Sequence changes in a nanobody modelled against a bacterial four helix bundle protein

The target was a bacterial four helix bundle protein.

Target sequence: MVLTKGSGVRGQGSVRNRIQSFRDLLVWQKAILLAKEIYGVTSKFPKEEQFGLVSQMRRASVSVSSNIAEGHCRQGAEFRYFLSIARGSLGEVESQLHLAVELRYLSLSDTLVACSLAEEIRKMIVALSKKLTPHPSPLTPAP

Starting nanobody, numbered sequentially along the chain: QVQLQESGGGLVQAGGSLRLSCAASGNTSSIYVMGWYRQAPGKEREFVAAISKRGITVYADSVKGRFTISRDNAKNTVYLQMNSLKPEDTAVYYCASSSTDYWGQGTQVTVSS

All structures and binding outcomes were computed, with each outcome judged from a predicted interface and none measured.

Round 1. The binder variant with Y32S in CDR1 and V58N in CDR2 was predicted to have far lower affinity than the starting design, which remained the baseline. Binder Tyr32 had hydrogen-bonded to target Glu37 and lain against Glu37, Gly40, Val41 and Lys44, while binder Val58 had touched target Val113 and Ser116. The variant could not be placed reliably, so its contacts were unknown. Losing an aromatic ring and putting a polar amide beside a valine could each have been costly, but their effects were not separated.

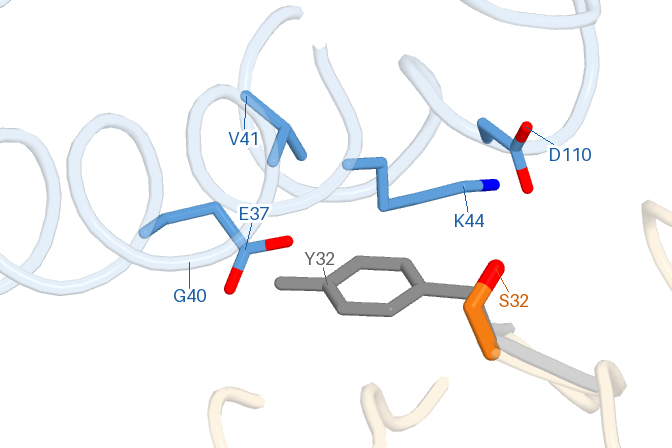
Y32S, laid onto the earlier design's pose near target Glu37, Gly40, Val41 and Lys44, with the old side chain gray, the new one orange and target residues blue. Throughout, dashed lines are the polar contacts of just the one model drawn; the text counts only contacts that most of the models share.

Round 2. When S98H was made in CDR3, the binder was predicted to bind far worse, and the change was dropped. Binder Ser98 had rested against target Ser109 and Asp110 and formed a hydrogen bond to Asp110. His98 kept only the contact with Ser109. A serine hydroxyl is a compact partner for a carboxylate, and the larger imidazole probably could not adopt the same geometry.

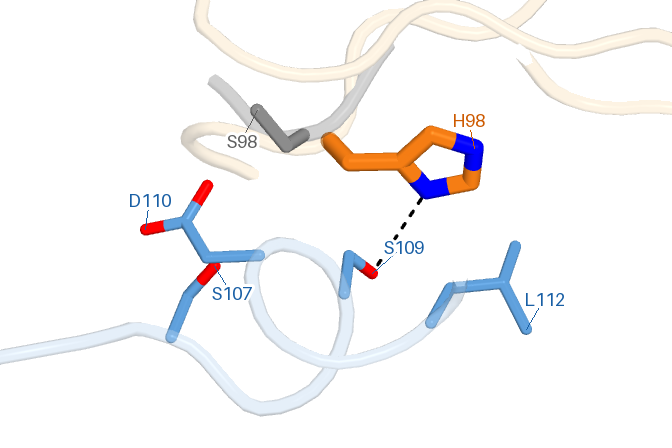
S98H beside target Ser107, Ser109, Asp110 and Leu112.

Round 3. Following S52D in CDR2, the modelled complex was far less stable, and the baseline was kept. Binder Ser52 had hydrogen-bonded to target Glu37 and touched Val113. No dependable binding mode emerged with Asp52. The likely reason was that a hydrogen-bond donor had been replaced by a negative charge, facing another carboxylate and next to a nonpolar side chain.

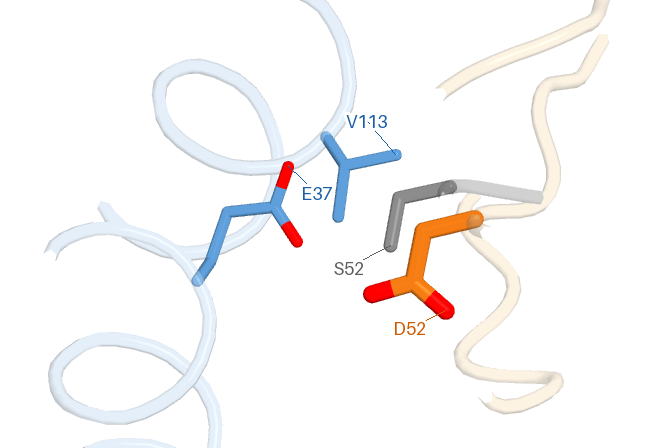
S52D with target Glu37 and Val113.

Round 4. With I56L in CDR2, the complex was expected to be far less stable, so isoleucine was retained. Binder Ile56 had reached target Leu33, Lys36, Glu37, Val113 and Leu117, bridging two helical stretches. The leucine variant had no trustworthy placement. Leucine matches isoleucine in size and nonpolar character but branches one carbon farther from the backbone, which suggested that shape mattered at this site.

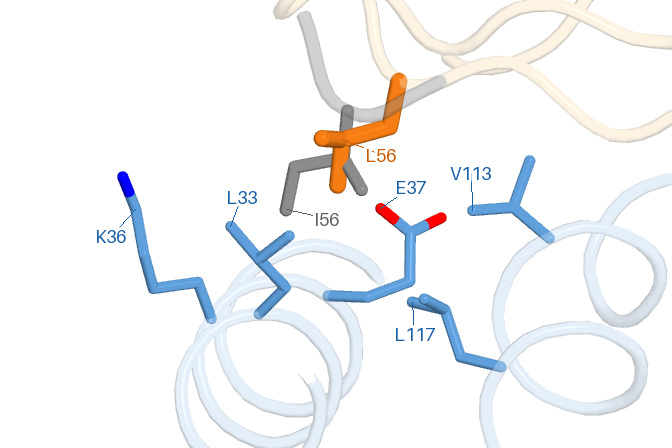
I56L among target Leu33, Lys36, Glu37, Val113 and Leu117.

Round 5. S98R was computed to be a strongly affinity-reducing change and was not carried forward. Binder Arg98 formed backbone-mediated hydrogen bonds to target Ser107 and Ser109 but lost the serine's contact and hydrogen bond with Asp110. Elsewhere, binder Arg54 gained a contact with target Lys36. Although arginine can pair with aspartate, no salt bridge appeared, perhaps because the side chain was too long for so close a partner.

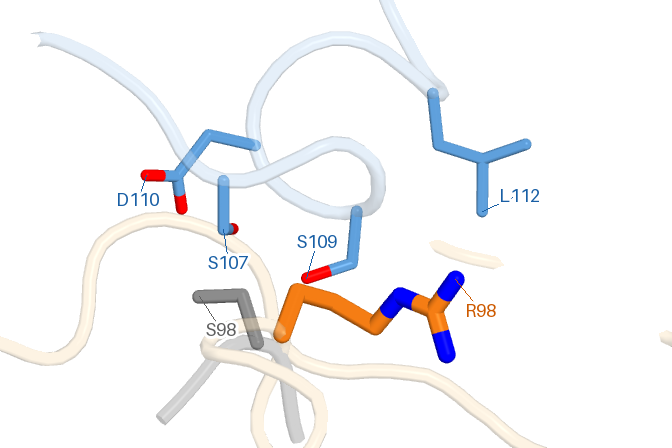
S98R beside target Ser107, Ser109, Asp110 and Leu112.

Round 6. With Y32F and I56L made together, the binder was predicted to bind far worse, and both were discarded. The model did not settle on a credible complex. Phenylalanine lacks the hydroxyl that probably linked binder Tyr32 to target Glu37, and leucine again altered the branching at position 56. Since I56L alone had been as damaging in round 4, this round said little about Phe32.

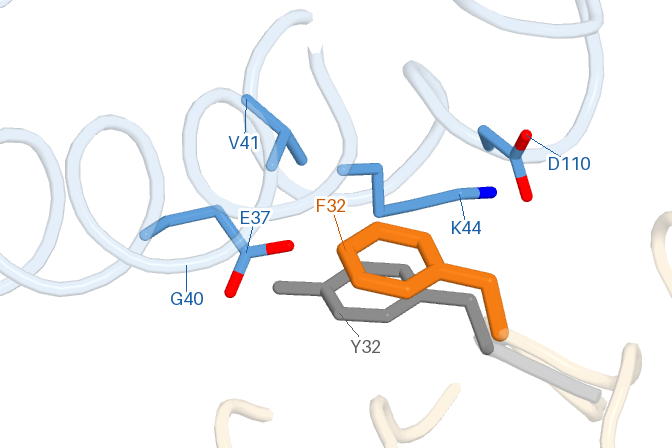
Y32F, laid onto the earlier design's pose, with target Glu37, Gly40, Val41 and Lys44.

Round 7. Following Y32H and V58I, the modelled complex was more stable, and this variant became the baseline. Binder His32 kept the hydrogen bond to target Glu37 and the contact with Val41. It no longer lay against Gly40 or Lys44 and instead touched Asp110. Binder Ile58 retained the valine's contacts with target Val113 and Ser116 and also reached Leu112. A smaller polar ring may have suited the acidic surroundings, and an extra carbon may have covered the nonpolar patch more fully, but neither change could be credited alone.

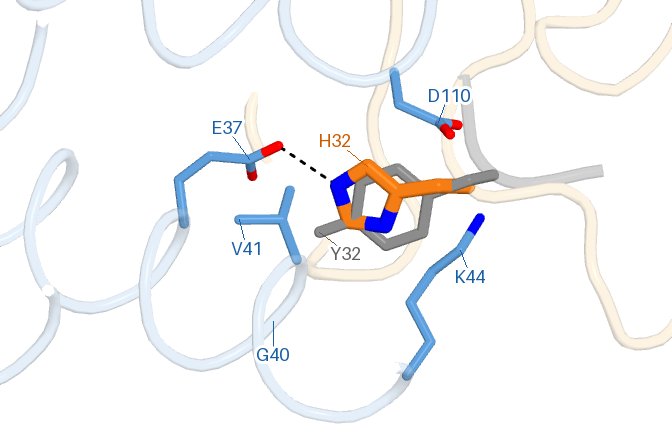
Y32H with target Glu37, Gly40, Val41, Lys44 and Asp110.

Round 8. Once the binder acquired V33R in CDR1 and I56K, the complex was expected to be far less stable, and neither change was kept. Binder Val33 had sat against target Asp110 and Val113, and Ile56 against a largely nonpolar site that included Leu33, Val113 and Leu117. The variant's position on the target was too uncertain to assign contacts. Despite the acidic residues nearby, long charged side chains were probably hard to bury there, although either change might have caused the loss.

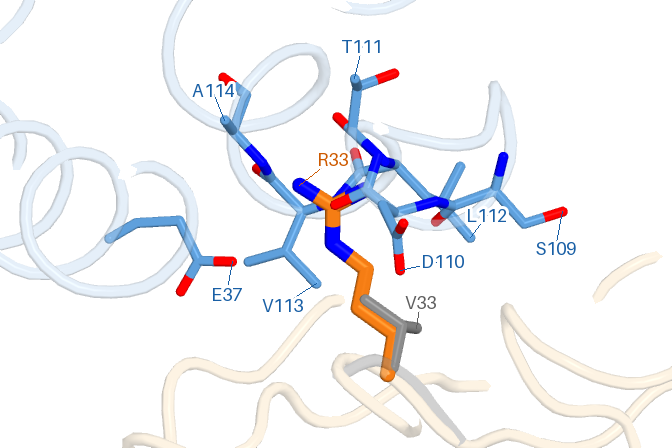
V33R, laid onto the earlier design's pose, near target Glu37, Asp110 and Val113.

Round 9. The variant combining I56V and S98G had reduced predicted affinity, leaving the baseline unchanged. Binder Val56 still touched target Leu33, Lys36 and Val113 but not Glu37 or Leu117. Binder Gly98 kept a backbone hydrogen bond to target Ser107 that Ser98 made in the current baseline, but it met Asp110 only through a bond between the two backbones. Within the binder's CDR2, Arg54 gained a backbone hydrogen bond to target Lys36, Ile58 reached Leu117, and Ser52 lost contact with Val113. These rearrangements apparently did not make up for trimming one or both side chains.

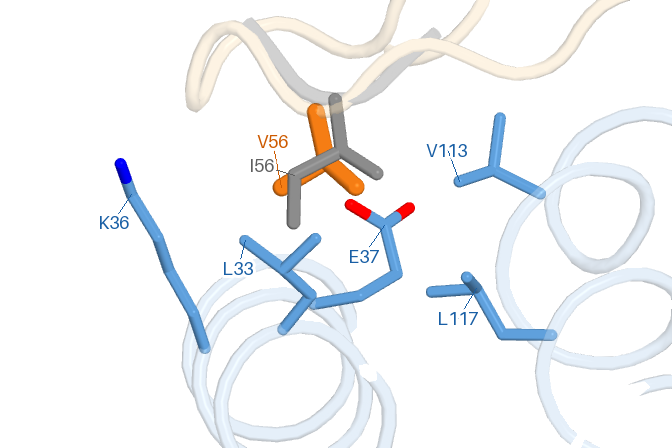
I56V among target Leu33, Lys36, Glu37, Val113 and Leu117.

Round 10. When S98R was made on the current baseline, the binder was predicted to bind far worse, and serine was retained. Binder Arg98 formed a backbone hydrogen bond to target Ser109, as did the neighbouring binder Ser99, but the interactions of position 98 with Ser107 and Asp110 disappeared. As in round 5, new backbone bonds seemed a poor substitute for a close fit against Asp110.

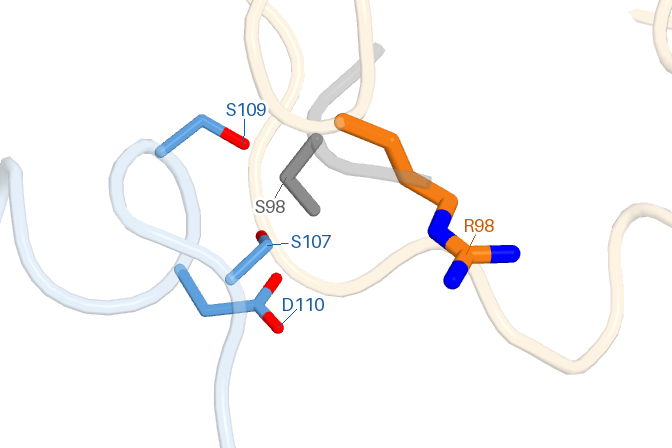
S98R near target Ser107, Ser109 and Asp110.

Round 11. Following I56V alone, the modelled complex was about as stable as the baseline, and the change was not adopted. Binder Val56 touched target Lys36, Glu37 and Val113 but fell short of Leu33 and Leu117. Binder Arg54 again gained a backbone hydrogen bond to Lys36, and binder Ser52 again lost contact with Val113. Valine shares isoleucine's branch at the beta carbon, so its tolerance, set against the result for leucine, suggested that branching mattered more than reach.

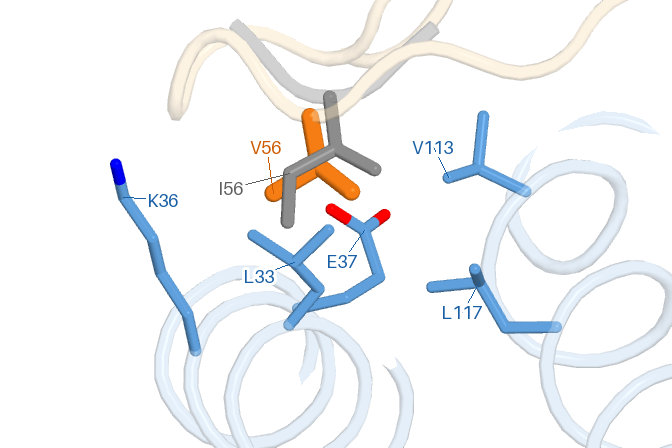
I56V with target Leu33, Lys36, Glu37, Val113 and Leu117.

Round 12. With S98G alone, the complex was expected to be less stable, and the baseline stood. Binder Gly98 made only a backbone hydrogen bond to target Ser109, losing the links to Ser107 and Asp110, and binder framework residue Phe47 lost contact with target Leu112. Together with round 11, this pointed to glycine as the main liability in round 9. The penalty was milder than for histidine or arginine, consistent with glycine removing a useful hydroxyl without adding bulk.

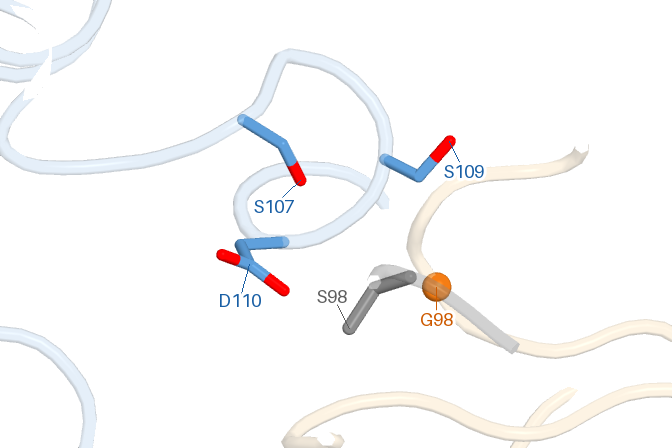
S98G near target Ser107, Ser109 and Asp110.

Round 13. H32G was computed to be a roughly affinity-neutral change, and histidine stayed in the baseline. Binder Gly32 only grazed target Asp110, giving up the hydrogen bond to Glu37 and the contact with Val41. The contacts did not explain why this cost so little. The result implied that the histidine side chain was dispensable, and that the gain in round 7 may have come from Ile58 or from removing tyrosine.

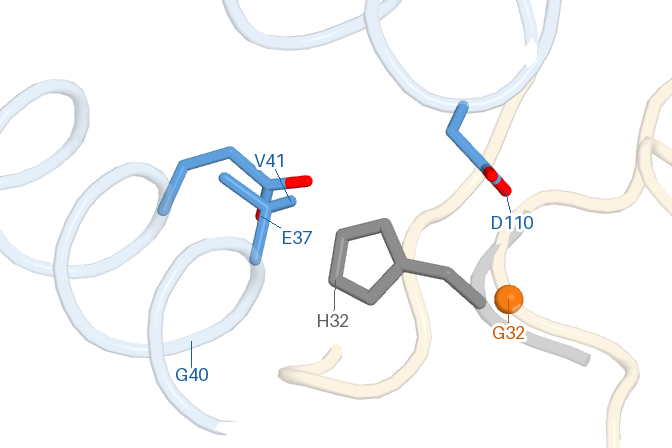
H32G with target Glu37, Gly40, Val41 and Asp110.

Round 14. When I58M and S98R were made together, the binder was predicted to bind far worse, and both were dropped. No reliable arrangement of the complex was obtained. Binder Ile58 had covered target Leu112, Val113 and Ser116, and a flexible, unbranched methionine might have fitted there less well. However, S98R had already caused large predicted losses by itself, so the effect of methionine remained unknown.

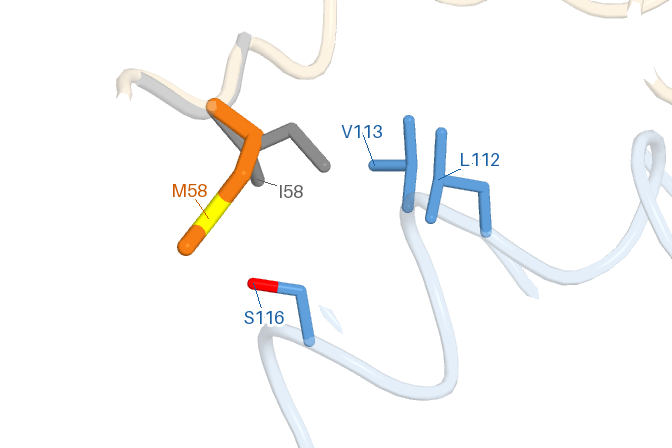
I58M, laid onto the earlier design's pose, against target Leu112, Val113 and Ser116.

Round 15. Following S98L, the modelled complex was far less stable, and the change was discarded. The binder could not be positioned with confidence. Leucine offered no side-chain donor to replace the hydrogen bond from binder Ser98 to target Asp110, and it probably crowded the polar site around Ser107 and Ser109 with nonpolar bulk.

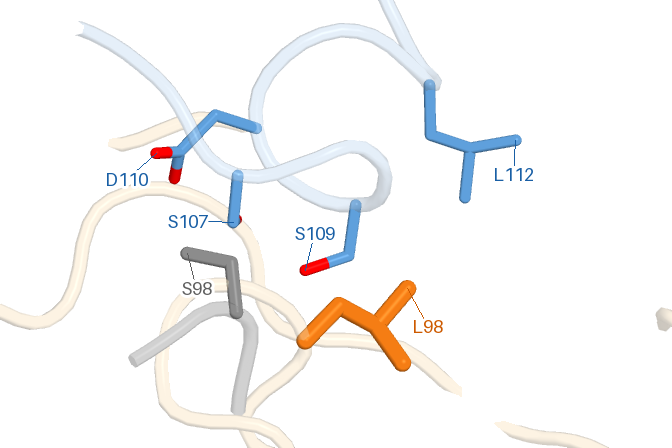
S98L beside target Ser107, Ser109, Asp110 and Leu112.

Round 16. With R54V in CDR2, the complex was expected to be more stable, and the variant became the baseline. Binder Arg54 had touched target Lys36 and Gly40. Val54 lay against Lys36 and Glu37 and formed a backbone hydrogen bond to Lys36, while binder Phe47 lost contact with target Leu112. Removing a positive charge beside lysine, and setting a compact side chain against the helix, plausibly explained the gain. The backbone bond was probably not the whole reason, since it had also appeared in rounds 9 and 11 without a net benefit.

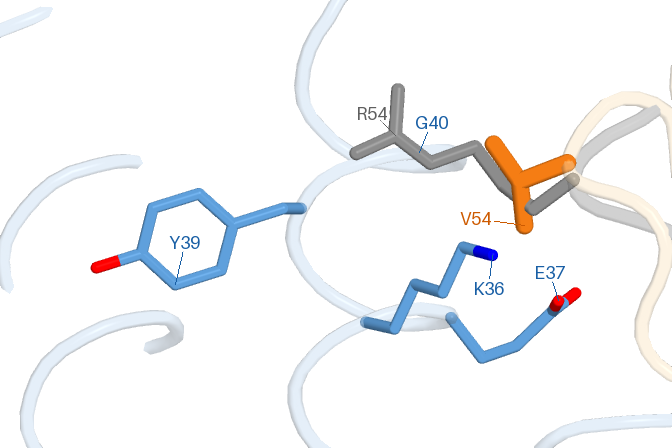
R54V with target Lys36, Glu37, Tyr39 and Gly40.

Round 17. The variant with S52N and S98L had far lower predicted affinity, and neither change was kept. Its binding mode was left unresolved. Both changes replaced binder serines that had hydrogen-bonded to target carboxylates, Ser52 to Glu37 and Ser98 to Asp110. Asparagine can still donate a hydrogen bond but is larger, and it could not be judged here because S98L alone had been highly unfavorable.

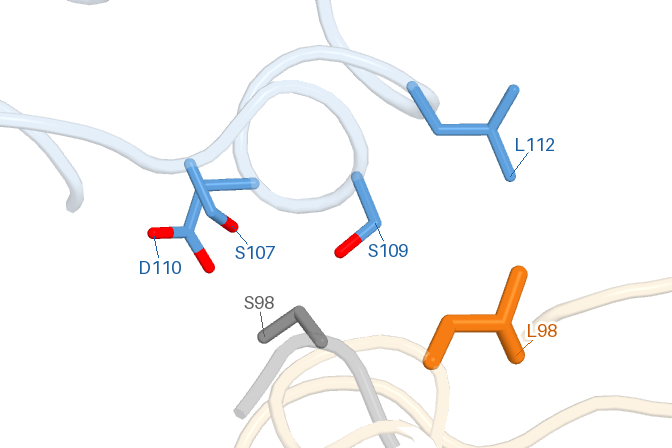
S98L near target Ser107, Ser109, Asp110 and Leu112.

The best design overall was the baseline from round 16, carrying Y32H, R54V and V58I. It was predicted to bind far better than the starting design, and its interface was modelled with confidence.

Final sequence: QVQLQESGGGLVQAGGSLRLSCAASGNTSSIHVMGWYRQAPGKEREFVAAISKVGITIYADSVKGRFTISRDNAKNTVYLQMNSLKPEDTAVYYCASSSTDYWGQGTQVTVSS

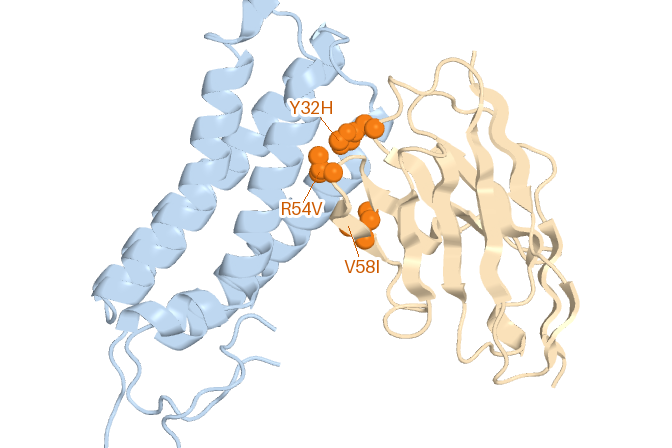
The final complex, with the target pale blue, the binder pale orange and the side chains that differ from the start shown as orange spheres.

For this target, the predictions favored small hydroxyl side chains facing its acidic residues, with binder Ser52 bonded to target Glu37 and binder Ser98 to target Asp110. Aspartate at 52 was strongly disfavored, as were histidine, arginine and leucine at 98, where glycine carried a smaller penalty.

Between these polar anchors and alongside them, the predictions favored beta-branched nonpolar residues. Binder Ile56 covered target Leu33, Lys36, Val113 and Leu117, and it could be replaced by valine but not by leucine. Binder Ile58 covered target Leu112, Val113 and Ser116, and binder Val33 met Asp110 and Val113, although neither position was varied alone. At binder position 54, beside target Lys36, valine was preferred to arginine. Position 32 was more permissive, accepting histidine or glycine. The models thus favored a compact, closely fitted surface and argued against adding long charged side chains simply because the target offered an opposite charge nearby.